# Shaping an antibody interface against a MarR-family regulator

The target is a MarR-family transcriptional regulator from Desulfobacteraceae, possibly just one domain of it. The site spans helices, strands and loops, and mixes nonpolar surface with charged side chains. The binder is an antibody Fv, numbered sequentially along each chain.

Target sequence: MTRPPKFSTQNPISSPQHQLHIQFQLLQLLAENPCMSQRDLSRKMGVALGRVNYCLTGLKEKGFIKLENFKGSTHHIRYAYILTPSGFEEKLRLTVRFLKRRLKEYEEIKTQIRSLTREVAQTDPTLLKNL

Starting binder: VH: QVQLQQSGAELMNPGASVKISCKSTGYTSPRPAIEWVKQRPGHGLEWMGEIMLRYGPTNHNEKFKGKAIFTADASSNTAYMELSSLTSEDSAVYYCARRVYSLLFFEFYWGQGTLVTVSA VL: DVLMTQTPLSLPVSLGDQASISCRSSQTLLSAGGSNFLEWYLQKPGQSPKLLIYKASNRASGVPDRVSGSGSGTDFTLKISRVEAEDLGVYYCFQNLQWPFTFGGGTKLEIK

All structures and effects here come from computational predictions of the interface, and none is measured.

At the outset, heavy-chain M52, Y55 and P57 cover a patch that includes target P34, F70 and I82, while heavy-chain Y101 and F105 meet target F88. Light-chain F37, W99 and F101 surround target P85, and light-chain S31 and S35 hydrogen-bond to target E89. Each mutant is compared with the parent sequence, the best design up to that point.

## Heavy-chain P30->S + L103->E

Once these swaps are adopted, the binder is predicted to hold the target more loosely. In the parent sequence, heavy-chain P30 grazes target E32 and heavy-chain L103 grazes target L92. The mutant cannot be placed reliably, so its contacts are unknown. Losing proline's rigidity or putting a charge beside a leucine could each be costly. Neither swap is kept.

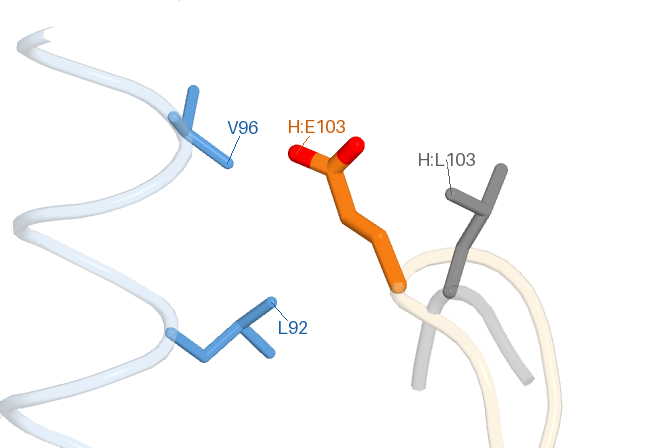
Heavy-chain L103->E is laid onto the earlier pose near target L92 and V96, with the old side chain gray, the new one orange and target residues blue. Here and below, any dashes link polar atoms that lie close in one sampled model; the discussion ignores those that don't recur across predictions.

## Heavy-chain G56->E + light-chain F37->I

Assuming the binder acquires this pair, the complex is expected to be much less stable. Heavy-chain G56 lies at the edge of target F70, and light-chain F37 rests against target P85 and E89. No dependable pose emerges for the mutant. Glutamate may crowd a spot suited to glycine, or branched isoleucine may fit poorly where a flat ring was. The parent sequence stays.

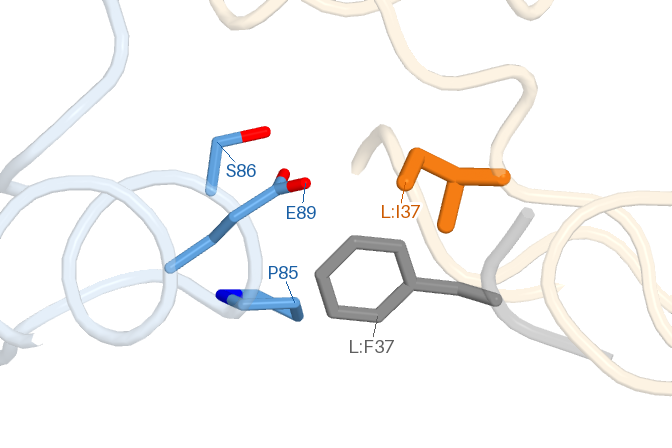
Light-chain F37->I is shown with target P85, S86 and E89.

## Heavy-chain Y55->R + light-chain F37->W

Set against the parent sequence, this mutant is predicted to bind far more weakly. Heavy-chain Y55 normally lies across target N33, P34 and C35, with a backbone hydrogen bond to target R78. Arginine replaces its ring with a flexible, charged chain, while tryptophan adds bulk beside target P85. With the new pose uncertain, either could be responsible, and both are dropped.

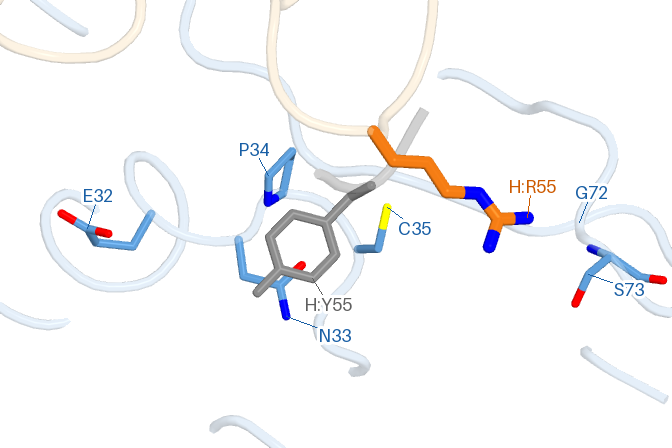
Heavy-chain Y55->R is shown with target E32, N33, P34, C35, G72 and S73.

## Light-chain F37->M + F101->D

When these swaps are applied, predicted binding stays about the same. Light-chain M37 keeps target P85 and trades target E89 for S86, while D101 gives up the contact that F101 makes with target P85. Elsewhere, light-chain A32 reaches target K62 and F64, and light-chain N96 meets target P85. These gains may offset the losses, but the parent sequence is retained.

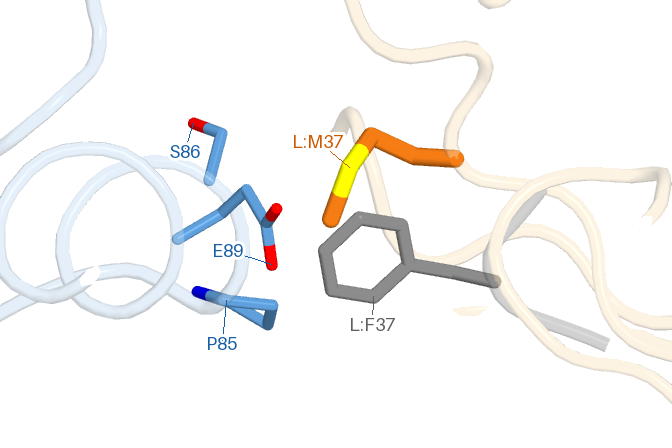
Light-chain F37->M is shown with target P85, S86 and E89.

## Heavy-chain L103->Y + F105->L

The affinity prediction for this mutant comes back essentially flat. Heavy-chain L103 only brushes target L92, whereas F105 sits against target F88, and neither replacement holds a lasting contact. Losing the ring contact at little apparent cost suggests that position 105 is not a main anchor. The swaps are not carried forward.

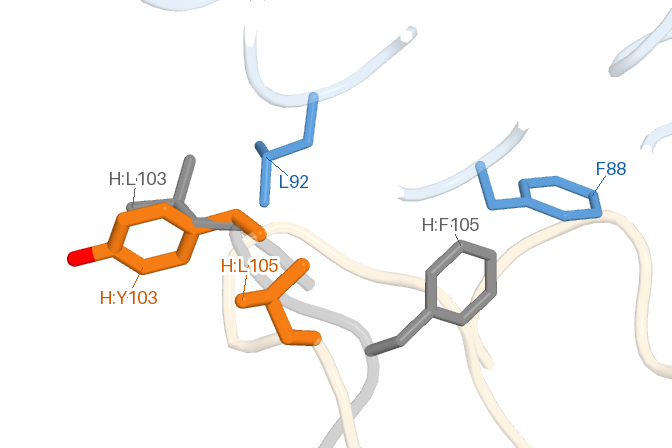
Heavy-chain L103->Y + F105->L is shown with target F88 and L92.

## Light-chain L97->N + F101->M

The short version for this pair is that much worse binding is likely. Light-chain L97 skims target P85 and S86, F101 touches target P85, and the mutant has no trustworthy pose. Since the earlier mutant with aspartate at 101 holds its ground, loss of that ring alone is an incomplete explanation. Polar asparagine may disturb the loop, but it is never tested alone. Both swaps are discarded.

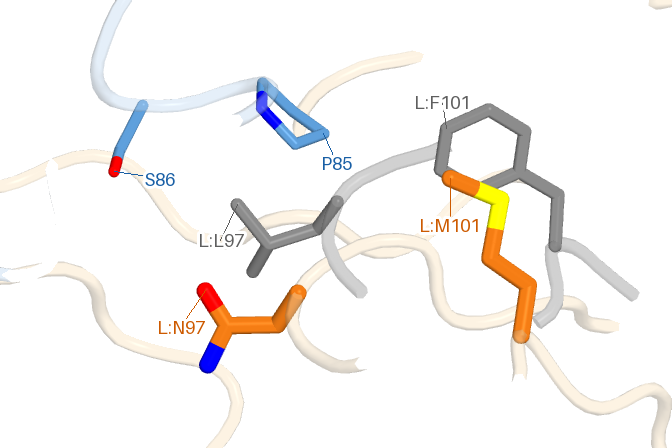
Light-chain L97->N + F101->M is shown with target P85 and S86.

## Heavy-chain Y55->R + light-chain G33->R

With both arginines in place, the binder is predicted to grip the target far more loosely. Heavy-chain Y55 again loses the ring that covers target N33, P34 and C35. Light-chain G33 lies just within reach of target E89, but an uncertain pose gives no evidence of a new salt bridge. Two large drops now share Y55->R, which suggests that the tyrosine matters, although each includes another swap. The parent sequence stands.

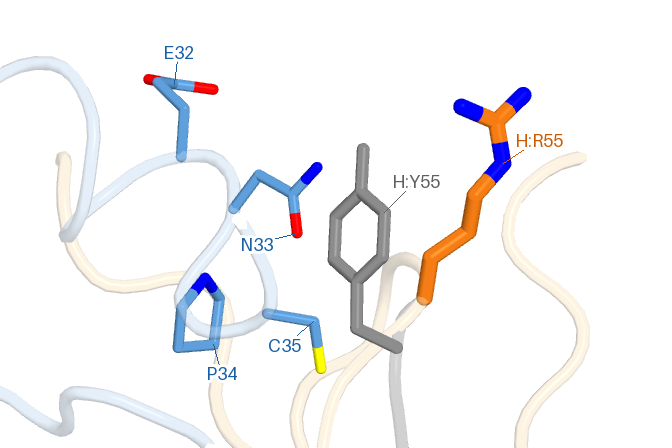
Heavy-chain Y55->R is shown with target E32, N33, P34 and C35.

## Heavy-chain T58->V + L104->F

If the binder takes on these swaps, the modelled complex becomes less stable. Heavy-chain T58 has no persistent target contact, and L104 only grazes target L92. The mutant's placement is unreliable, and the old contacts do not explain the decline. Neither swap is kept.

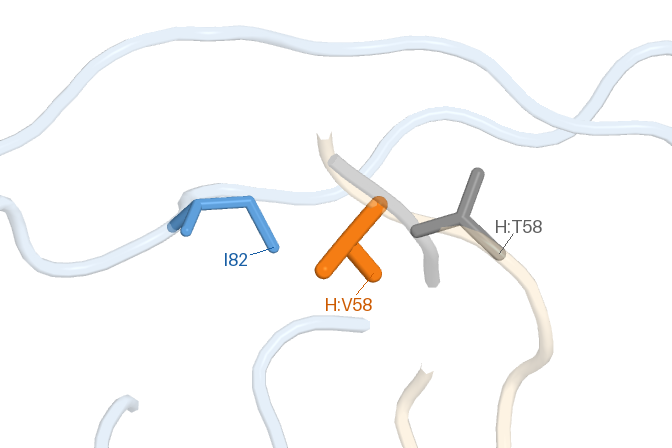
Heavy-chain T58->V is shown with target I82.

## Light-chain F37->Y + W99->Y

Compared with the parent sequence, this mutant is predicted to bind more tightly. Light-chain Y37 keeps target P85 and E89, adds target S86 and hydrogen-bonds to E89, while light-chain S35 loses its own bond to that glutamate. The smaller ring of light-chain Y99 retains target K66 and T84 but releases I82 and P85.

Farther away, heavy-chain L103 gains target V96, and light-chain A32 gains target K62 and F64. The smaller ring may let the binder settle differently, though the two effects cannot be separated. This mutant becomes the parent sequence.

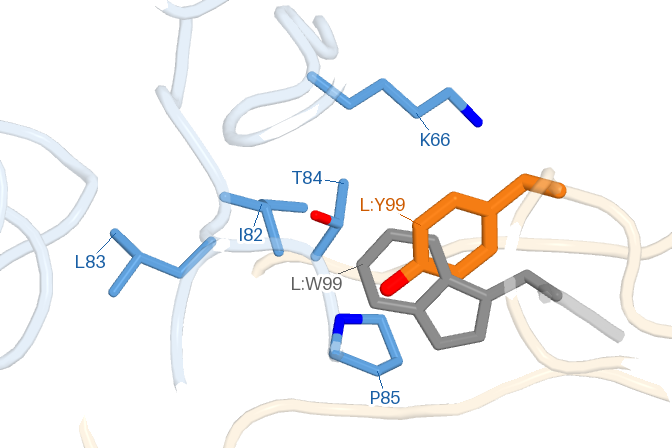
Light-chain W99->Y is shown with target K66, I82, L83, T84 and P85.

## Heavy-chain R31->V + light-chain A32->Q

When this pair is introduced, the hold on the target should weaken sharply, according to the prediction. In the current parent sequence, heavy-chain R31 leans on target F88, and light-chain A32 nestles against target K62 and F64. The mutant yields no credible pose. Valine may lack the necessary reach, or glutamine may overfill a snug space. Both are set aside.

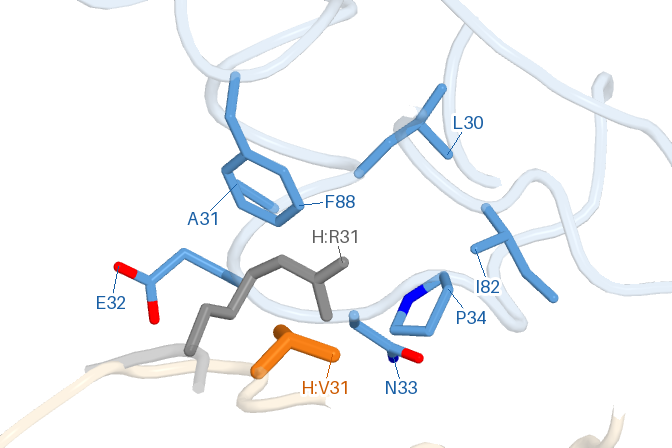
Heavy-chain R31->V is shown with target L30, A31, E32, N33, P34, I82 and F88.

## Heavy-chain F106->W + light-chain Y37->F

Predicted affinity goes up for this mutant. Heavy-chain F106 scarcely reaches target E89, whereas the larger W106 lies against it. Light-chain F37 still covers target P85, S86 and E89, and although the tyrosine's hydrogen bond disappears, light-chain S35 bonds to E89 again. The hydroxyl at 37 therefore looks dispensable in this setting. Both swaps enter the parent sequence, which also retains light-chain Y99.

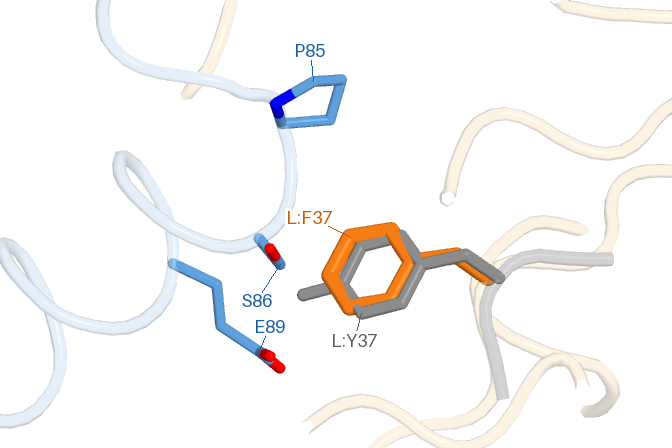
Light-chain Y37->F is shown with target P85, S86 and E89.

## Heavy-chain N59->S + light-chain N96->I

In brief, better binding is likely with this pair. Heavy-chain N59 rests against target E68, while the shorter S59 instead hydrogen-bonds to target K66. Light-chain position 96 touches target P85 before and after, but isoleucine offers a nonpolar surface that plausibly suits the proline ring better. Either swap may contribute, and both join the parent sequence.

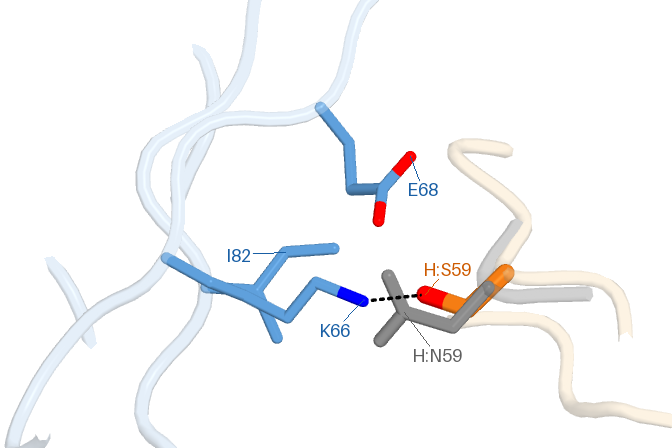
Heavy-chain N59->S is shown with target K66, E68 and I82.

## Heavy-chain S59->K + light-chain F37->L

Once these swaps are made, the binder is expected to bind much more loosely. Heavy-chain K59 forms a salt bridge with target E68 at the expense of the bond to target K66. Light-chain L37 keeps target P85 and S86 but loses E89, and light-chain K55 loses its salt bridge to that glutamate.

The heavy-chain contacts shift too: R31 leaves target F88 and joins P30 at target E32, P57 leaves target C35, and L103 gains target T95. The new contacts apparently cannot repay this wider disruption, so the parent sequence stays.

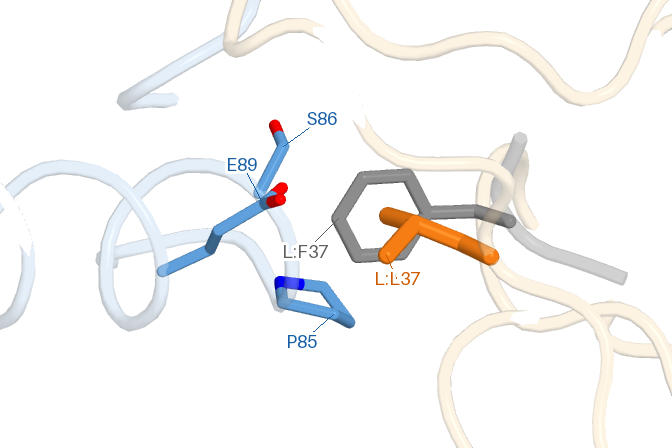
Light-chain F37->L is shown with target P85, S86 and E89.

## Light-chain S31->T + Y99->E

Assuming the binder carries these swaps, the predicted complex is less stable. Light-chain S31 now only brushes target S86 and E89, and T31 makes no lasting contact. Light-chain E99 forms a salt bridge with target K66, but loses target T84 and sits near the like charge of target E68.

Heavy-chain E50 also pairs with target K66 and heavy-chain S59 bonds to target E68, while light-chain A32 loses target K62 and F64. Repulsion and lost packing may outweigh the new bonds. Neither swap is kept.

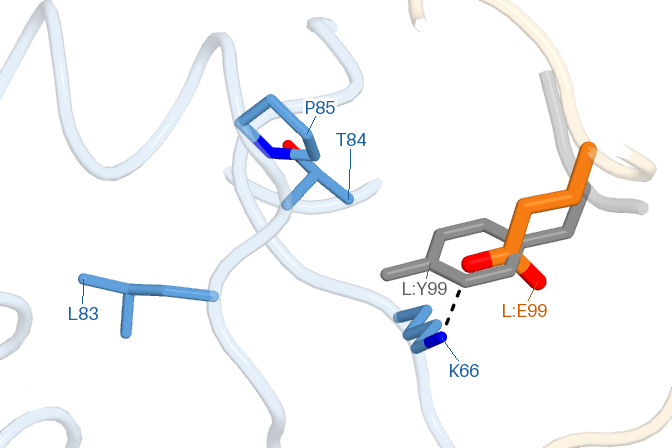
Light-chain Y99->E is shown with target K66, L83, T84 and P85.

## The resulting design

The best design overall carries heavy-chain N59->S + F106->W and light-chain N96->I + W99->Y. It is predicted to bind far better than the starting binder, with moderate confidence in the modelled interface.

Final binder: VH: QVQLQQSGAELMNPGASVKISCKSTGYTSPRPAIEWVKQRPGHGLEWMGEIMLRYGPTSHNEKFKGKAIFTADASSNTAYMELSSLTSEDSAVYYCARRVYSLLFWEFYWGQGTLVTVSA VL: DVLMTQTPLSLPVSLGDQASISCRSSQTLLSAGGSNFLEWYLQKPGQSPKLLIYKASNRASGVPDRVSGSGSGTDFTLKISRVEAEDLGVYYCFQILQYPFTFGGGTKLEIK

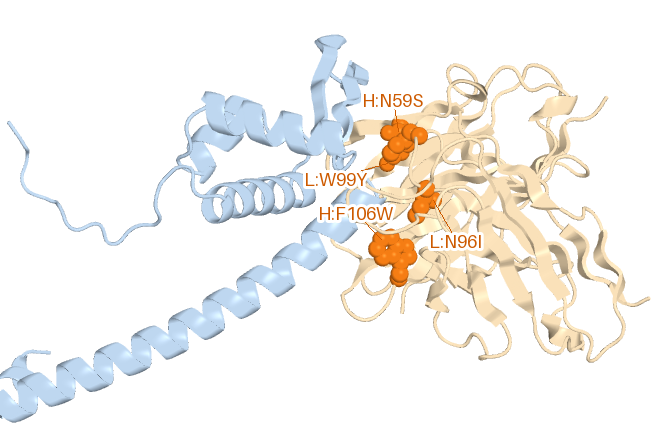
The whole final complex shows the target in pale blue, the binder in pale orange and side chains that differ from the start as orange spheres.

## What this target wants

Because the swaps come in pairs, preferences at single positions remain inferences. Around target P85, the predictions favor nonpolar cover from light-chain F37, I96 and F101, together with heavy-chain Y101. Light-chain position 37 does best with phenylalanine or tyrosine, and methionine appears tolerated. Target E89 suits a large ring at heavy-chain 106, plus a hydrogen bond from light-chain S35 and a salt bridge from light-chain K55.

Near target K66, the predictions favor a small polar residue at heavy-chain 59 and tyrosine at light-chain 99. They also favor keeping light-chain A32 small, heavy-chain R31 long beside target F88, and heavy-chain L103 nonpolar against target L92 and V96. Heavy-chain M52, Y55 and P57 supply the largely nonpolar cover over target P34, C35, F70 and I82.

The predictions discourage arginine at heavy-chain 55 and, tentatively, isoleucine, leucine or tryptophan at light-chain 37. They also warn against adding charge beside target K66 and E68, where opposite charges lie close together and both mutants that gain a salt bridge lose ground overall.